Researcher: The target is a YlbF family regulator from a Bacillota bacterium, with this sequence: MIKEKAAELAAAIKESEEYKGLQSARARVKLDPNASDLLDRLQLLQEKIIGLQQQGQAITQEVVEELRTLEGQMQLNLTLRHMVESQQKFEDLMDGVNQILAETLN

The starting binder is this nanobody: EVQLVESGGGLVQAGGSLRLSCAASGFTVSDNKMGWYRQAPGKQRVVVASIKRSGRTKYPDSVKGRFTISRDNAKNTVYLQMNSLKPEDTAVYYCAKYGLLLNVPLHWGQGTQVTVSS

Folding the sequences together gives this model.
């Protein structure tokens, strides 16, 4: 019974405008070389941050400035802006679902 | 353009309460993940509360049940209510705005000192 209800929930999530919009936005990124290049740069920066944390080092101001620059560049790319907005909408949906579960199971 | 200004710090006895405020300008608080960090002398800055765009909050075990992050969207302000304060809560408290892409604070205020006496 629990697995059946979970499958029904997953199906409802997949039918949502939020899920479909996110999948569409991700597909557009794969077809946009500039968007893909910016995401690759973000991944490299994320790996640098993880490395600093593993060495017990704080994220430096240089890394913070590089992130701010990269976010500015990504916001000028319409494909990535739409993907970020779509990701935020889907996260809001999932937070709503998780909130219902948390409140019910207390 | 992004500015965060903390206030509300001070000296308080153990067991007491304080409410910190973070006035934000240059962006909309409710459109962003926000957090409170603290830094004790000689220690790394660590998160003590965060609030997502959705309103969902998160706390480390060391302050869970004692600290509450909230926001007032009309005033574009984030709050930290701190109850049952302990001497180990003594630190400079910083308001933070996270980036849109990574779960990393990118903007900080100047901080406000909180000192908890025994």
């Amino acid at each position: 019974m629990i697995k059946e209800k979970a499958a029904e929930l997953a199906a409802a999530i997949k039918e949502s405008e939020e899920y479909k919009g996110l999948q569409s936005a991700r597909a557009r990124v794969k077809l946009d070389p500039n968007a893909s290049d910016l995401l690759d740069r973000l991944q490299l920066l994320q790996e640098k941050i993880i490395g600093l944390q593993q060495q017990g080092q704080a994220i430096t101001q240089e890394v913070v400035e590089e992130l701010r620059t990269l976010e500015g560049q990504m916001q000028l790319n319409l494909t990535l802006r739409h993907m970020v907005e779509s990701q935020q909408k889907f996260e809001d949906l999932m937070d709503g679902v998780n909130q219902i579960l948390a409140e019910t199971l207390n | 353009e992004v500015q965060l200004v903390e206030s509300g710090g001070g000296l308080v006895q153990a067991g007491g309460s304080l409410r910190l405020s973070c006035a934000a300008s240059g962006f909309t608080v409710s459109d962003n993940k926000m957090g409170w960090y603290r830094q004790a002398p000689g220690k790394q800055r660590v998160v003590v509360a965060s609030i997502k765009r959705s309103g969902r909050t998160k706390y480390p075990d060391s302050v869970k049940g004692r600290f509450t992050i909230s926001r007032d969207n009309a005033k574009n302000t984030v709050y930290l209510q701190m109850n049952s304060l302990k001497p180990e809560d003594t630190a400079v408290y910083y308001c933070a705005k996270y980036g849109l892409l990574l779960n990393v604070p990118l903007h900080w205020g100047q901080g406000t000192q909180v000192t908890v006496s025994s």

Modeller: All structures and binding effects here are computed predictions, not measurements.

Researcher: With each chain numbered sequentially, the first trial is G99Y, in the binder's CDR3. What happens?

Modeller: It is predicted to diminish binding. Gly99 only grazes the target's Glu71, and the tyrosine variant has no reliable modelled placement. A large ring may not fit there, but that is an inference. Gly99 stays.

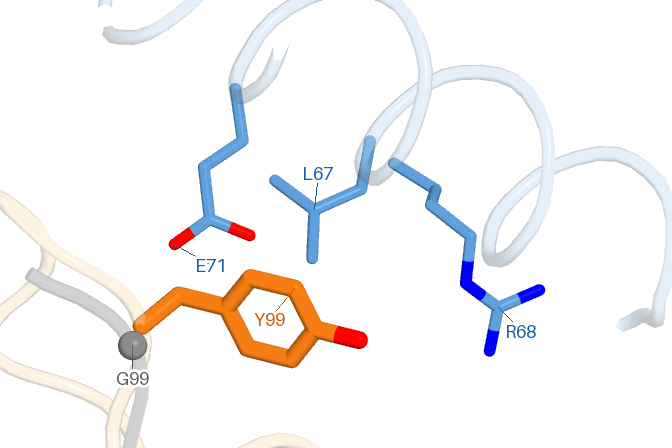
G99Y beside target Leu67, Arg68 and Glu71, with the old residue in gray, the new in orange and the target's in blue. In every panel, a dashed line is a polar contact in that particular model; the text follows the consensus of the predictions, so the two can differ.

Researcher: What about L106W, further along CDR3?

Modeller: This substitution is predicted to destabilize the complex. Leu106 rests against target Val64, Leu67 and Arg68, and its backbone hydrogen-bonds to Arg68. Tryptophan may be too bulky for that patch, though its placement is too uncertain to tell. It is dropped.

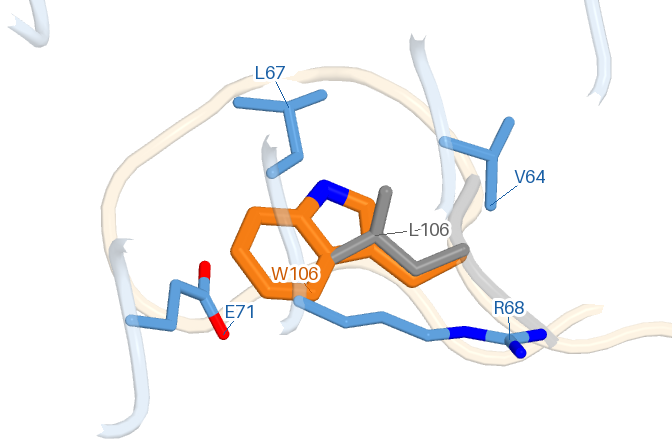
L106W laid onto the earlier design's pose, with target Val64, Leu67, Arg68 and Glu71.

Researcher: And a small side chain there, L106A?

Modeller: Predicted binding is about the same. Ala106 keeps only the contact with target Leu67. Elsewhere, binder Leu101 reaches target Gln87 but loses its backbone hydrogen bond to Glu71, and binder Val104 leaves target Ile59. The contacts don't explain why these losses are tolerated. The starting design remains the template, the best so far.

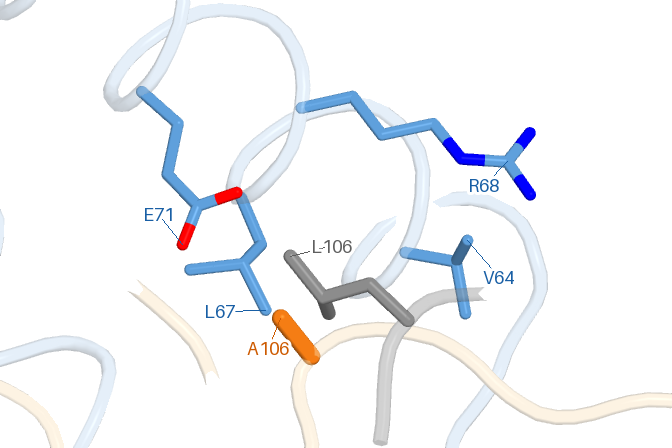
L106A with target Val64, Leu67, Arg68 and Glu71.

Researcher: How does L106E fare?

Modeller: Glutamate is predicted to diminish binding, so it is not kept. No dependable arrangement emerges to compare with leucine's packing. Placing a charge against the target's nonpolar Val64 and Leu67 is plausibly costly, even with Arg68 nearby.

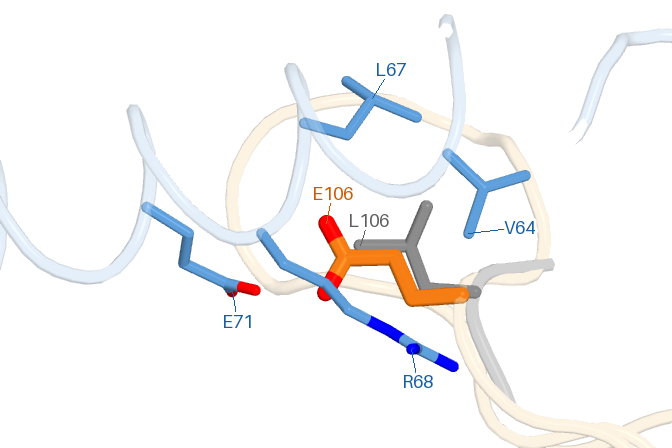
L106E with target Val64, Leu67, Arg68 and Glu71.

Researcher: Over in CDR2, what does R53L do?

Modeller: It is predicted to destabilize the complex greatly. Binder Arg53 lies against target Gln88 and forms a salt bridge with Asp92. Leucine offers a nonpolar surface but cannot pair with that charge, which is the likely problem, although the variant's position on the target is unresolved.

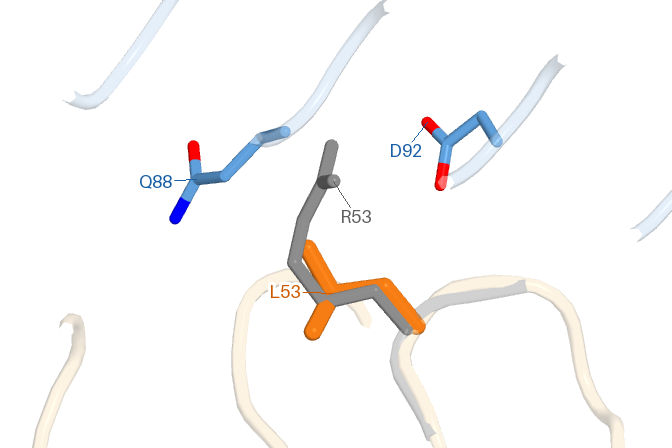
R53L laid onto the earlier design's pose, with target Gln88 and Asp92.

Researcher: And removing that side chain with R53G?

Modeller: That is predicted to diminish binding, though less severely than leucine. Again there is no trustworthy pose to inspect. Glycine can supply neither arginine's reach toward target Gln88 nor its charge for Asp92. The template keeps Arg53.

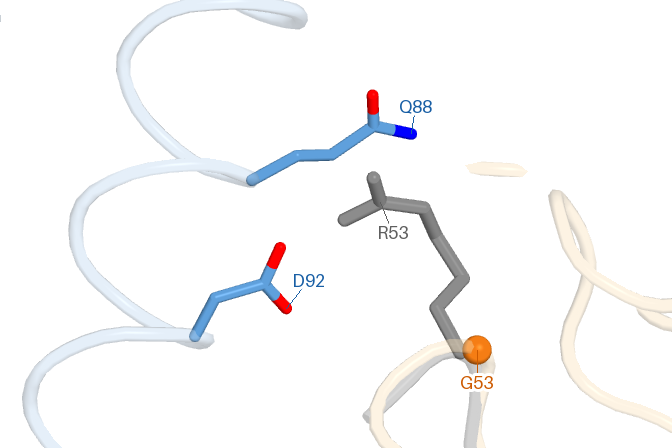
R53G laid onto the earlier design's pose, with target Gln88 and Asp92.

Researcher: Back in CDR3, what comes of L102D?

Modeller: The complex's predicted stability hardly changes. Leu102 touches target Leu42, Gln46 and Leu67, whereas Asp102 has no lasting partner. Its neighbours may compensate: binder Leu101 takes up Gln46 and Leu67, and Leu100 takes over target Met74 from Leu101, although both lose their backbone hydrogen bonds to Glu71. The template is unchanged.

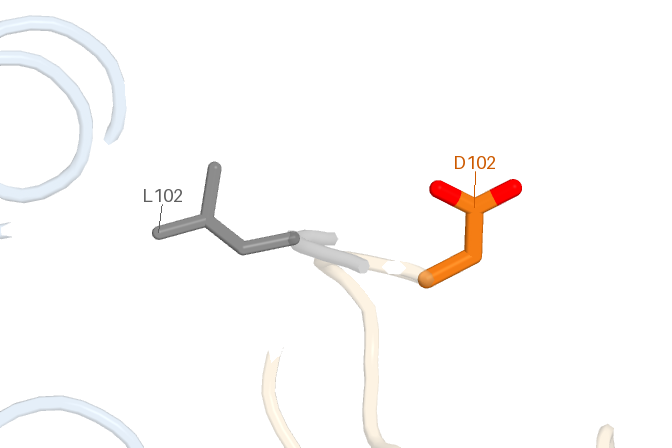
L102D, with the old binder laid onto the new pose and no target residue close enough to draw.

Researcher: What about R56Y in CDR2?

Modeller: It is predicted to boost binding. Arg56 makes a salt bridge with target Asp95, hydrogen-bonds to its backbone, and touches Asn98 and Gln99. Tyr56 rests against Asp95 without those polar bonds, so the contacts don't account for the gain. Perhaps a less flexible side chain costs less to hold in place. R56Y enters the template.

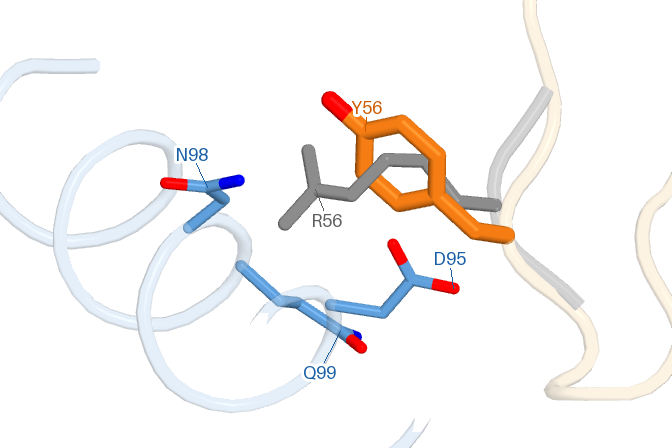
R56Y with target Asp95, Asn98 and Gln99.

Researcher: On that template, how does L101W in CDR3 do?

Modeller: It leaves predicted binding much as it was. Trp101 retains leucine's contacts with target Leu42, Glu71 and Met74 and the backbone hydrogen bond to Glu71, while extending to Leu39, Leu80 and Val84. Binder Leu106 loses target Val64. Covering more nonpolar surface brings no clear benefit here, and the substitution is not carried forward.

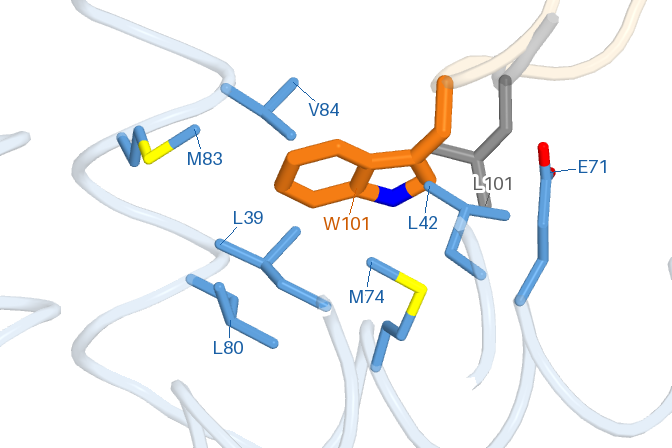
L101W with target Leu39, Leu42, Glu71, Met74, Leu80, Met83 and Val84.

Researcher: What does L106E do now that Tyr56 is present?

Modeller: It is predicted to diminish binding sharply. Glu106 keeps the backbone hydrogen bond to target Arg68 but gives up leucine's packing and sits near the target's Glu71, also negative. Binder Leu101 loses its backbone bond to Glu71 as well. Repulsion and lost packing probably outweigh the new contacts of binder Leu100 with target Met74 and binder Val104 with target Ile49.

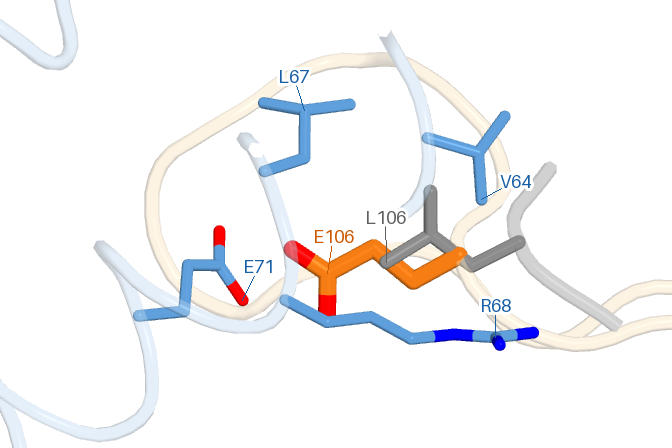
L106E shown with target Val64, Leu67, Arg68 and Glu71.

Researcher: And reversing a CDR2 charge with R53E?

Modeller: The reversal is predicted to destabilize the complex strongly. Glu53 hydrogen-bonds to target Gln88, but the salt bridge to Asp92 is gone, and binder Ser54 shifts its hydrogen bond from target Asp95 to Asp92. Together with the leucine and glycine results, this suggests that the acidic patch favors a positive partner at 53. Arginine stays.

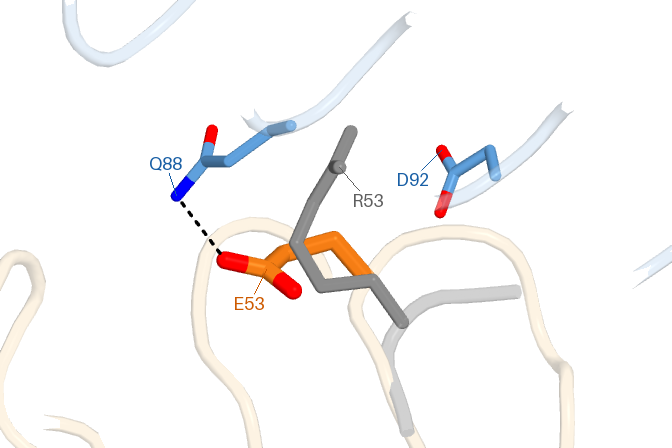
R53E with target Gln88 and Asp92.

Researcher: What is the result of L101T?

Modeller: Threonine is predicted to stabilize the complex. It preserves the packing against target Leu42, Glu71 and Met74 and the backbone bond to Glu71, and adds another hydrogen bond to Glu71. Having both a methyl and a hydroxyl may suit this partly nonpolar, partly charged surface. Binder His107 loses its hydrogen bond to target Arg68. The template now carries R56Y+L101T.

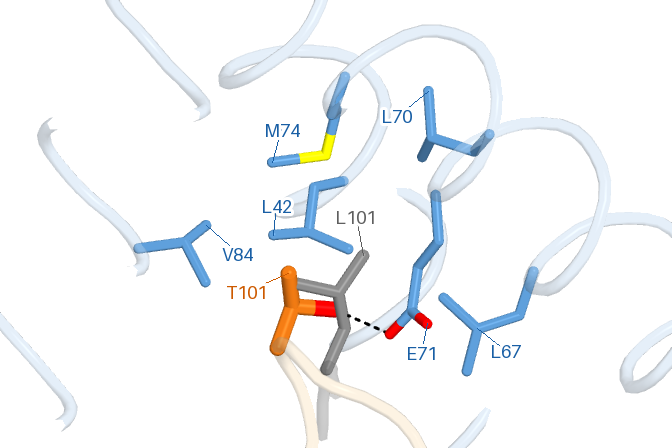
L101T with target Leu42, Leu67, Leu70, Glu71, Met74 and Val84.

Researcher: How about G99A?

Modeller: No real change in binding is predicted. Where glycine brushes target Glu71, alanine meets Leu67. Binder Leu100 gains packing against Glu71, while Thr101 loses its packing against target Glu71 and Met74. A methyl seems tolerable where the earlier tyrosine was not, but the template keeps glycine.

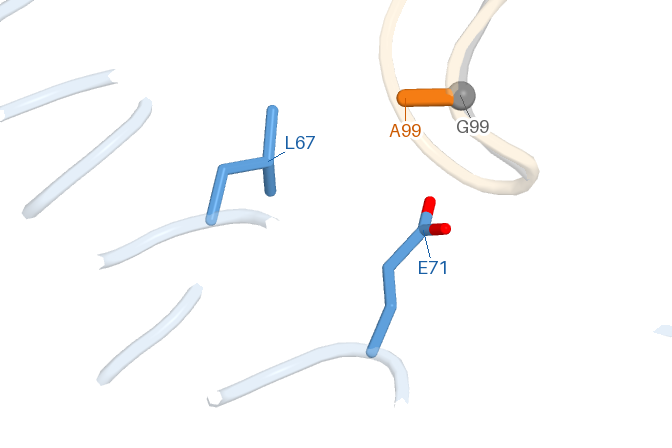
G99A with target Leu67 and Glu71.

Researcher: What happens with L102M?

Modeller: The complex is predicted to be about as stable as before. Methionine keeps leucine's contacts with target Leu42, Gln46 and Leu67 and adds Leu45, and binder Leu100 picks up target Met74. Losses may offset this: binder Thr101 leaves Leu42 and Met74, and Tyr56 loses a contact with target Gln99. The substitution is not adopted.

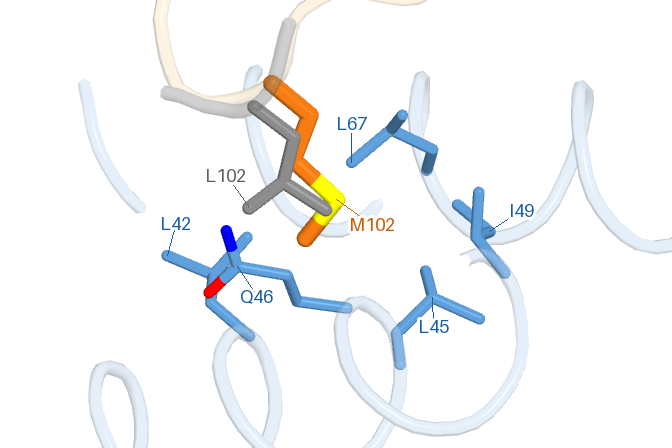
L102M with target Leu42, Leu45, Gln46, Ile49 and Leu67.

Researcher: And L106F?

Modeller: It is predicted to diminish binding substantially. Phe106 lies against target Leu67 and Glu71, losing leucine's contacts with Val64 and Arg68, including the backbone hydrogen bond. Binder Thr101 also trades packing against target Leu42 and Glu71 for Val84. As with tryptophan, being hydrophobic is apparently not enough, and shape seems to matter. Leu106 stays.

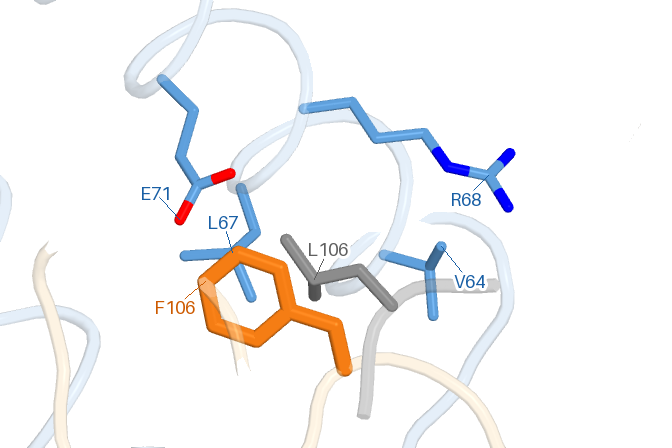
L106F with target Val64, Leu67, Arg68 and Glu71.

Researcher: What does L106A do on the R56Y+L101T template?

Modeller: Here it is predicted to destabilize the complex severely. Ala106 holds the backbone bond to target Arg68 but none of leucine's packing, and among other shifts binder Val104 leaves target Ile59. On the starting design, alanine still touched Leu67 and was neutral, which may explain the difference. Tolerance on one template need not transfer to another, and leucine is retained.

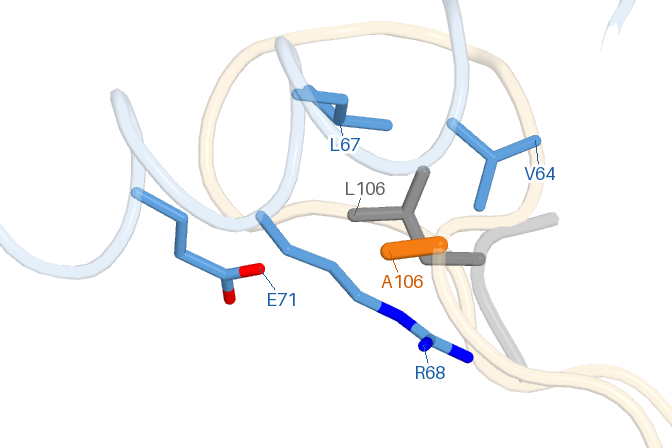
L106A shown with target Val64, Leu67, Arg68 and Glu71.

Researcher: How does L102K turn out?

Modeller: It is predicted to boost binding, and joins the template. Lys102 gives up leucine's contacts with target Leu42, Gln46 and Leu67 and finds no consistent partner. Binder Leu100 leaves target Gln75 and settles against Leu42, Glu71 and Met74, while binder Thr101 loses Leu42 and its backbone bond to Glu71. The gain may come from this loop rearrangement. Aspartate also disengaged here, without a gain, so lysine's attraction to an acidic target could contribute.

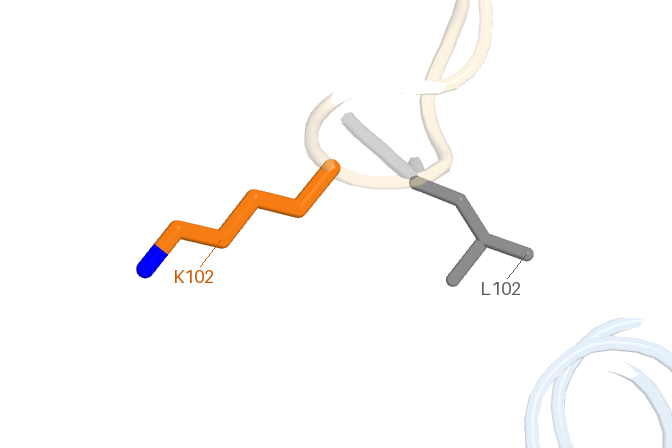
L102K, with the old binder laid onto the new pose and no target residue close enough to draw.

Researcher: And L100I, in the same loop?

Modeller: This substitution is predicted to diminish binding. Ile100 keeps the backbone bond to target Glu71 and the packing against Glu71, Met74 and Val84, but loses Leu42. Binder Thr101 also loses a hydrogen bond to target Gln46, and a new salt bridge from binder Lys102 to target Glu91 does not make up the difference. Branching nearer the backbone may fit this surface less well. Leu100 stays.

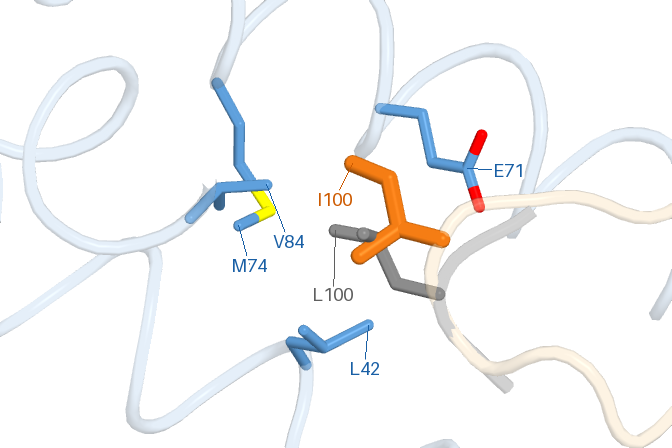
L100I with target Leu42, Glu71, Met74 and Val84.

Researcher: Which design is best overall?

Modeller: The one carrying R56Y+L101T+L102K. It is predicted to bind far better than the starting design, with moderate confidence in the modelled interface. Its sequence is: EVQLVESGGGLVQAGGSLRLSCAASGFTVSDNKMGWYRQAPGKQRVVVASIKRSGYTKYPDSVKGRFTISRDNAKNTVYLQMNSLKPEDTAVYYCAKYGLTKNVPLHWGQGTQVTVSS

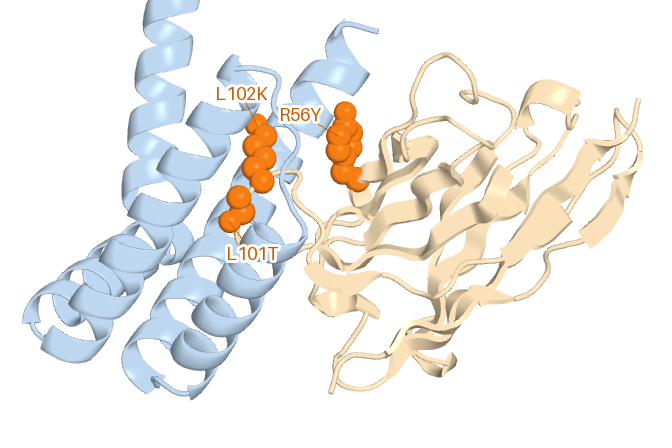
The whole final complex, with the target in pale blue, the binder in pale orange and the side chains of R56Y+L101T+L102K as orange spheres.

Researcher: So what does this target want from a binder?

Modeller: The predictions favor two kinds of contact along its helices. CDR2 serves the acidic patch: binder Lys52 forms a salt bridge with target Asp95, binder Ser54 hydrogen-bonds to the same aspartate, and binder Arg53 pairs with target Asp92. Arginine is preferred at 53 over nonpolar, tiny or acidic replacements. Positions 52 and 54 were not varied.

CDR3 supplies most of the packing. Binder Leu100 covers target Leu42, Met74 and Val84, with a backbone bond to Glu71. Binder Leu106 lies against target Leu67, Arg68 and Glu71, with a backbone bond to Arg68, which binder His107 also touches. Small, polar threonine is favored at 101, where it ends up hydrogen-bonded to target Gln46 and resting on Leu67. Tyrosine at 56 and lysine at 102 are favored too, though neither is among the final design's main contacts.

The predictions favor keeping leucine at 100 and 106 and a small residue at 99. They argue against isoleucine at 100, tyrosine at 99, and aromatic or acidic side chains at 106, where alanine is also costly once R56Y+L101T is present. Extra nonpolar contact at 101 or 102 brings no predicted gain by itself.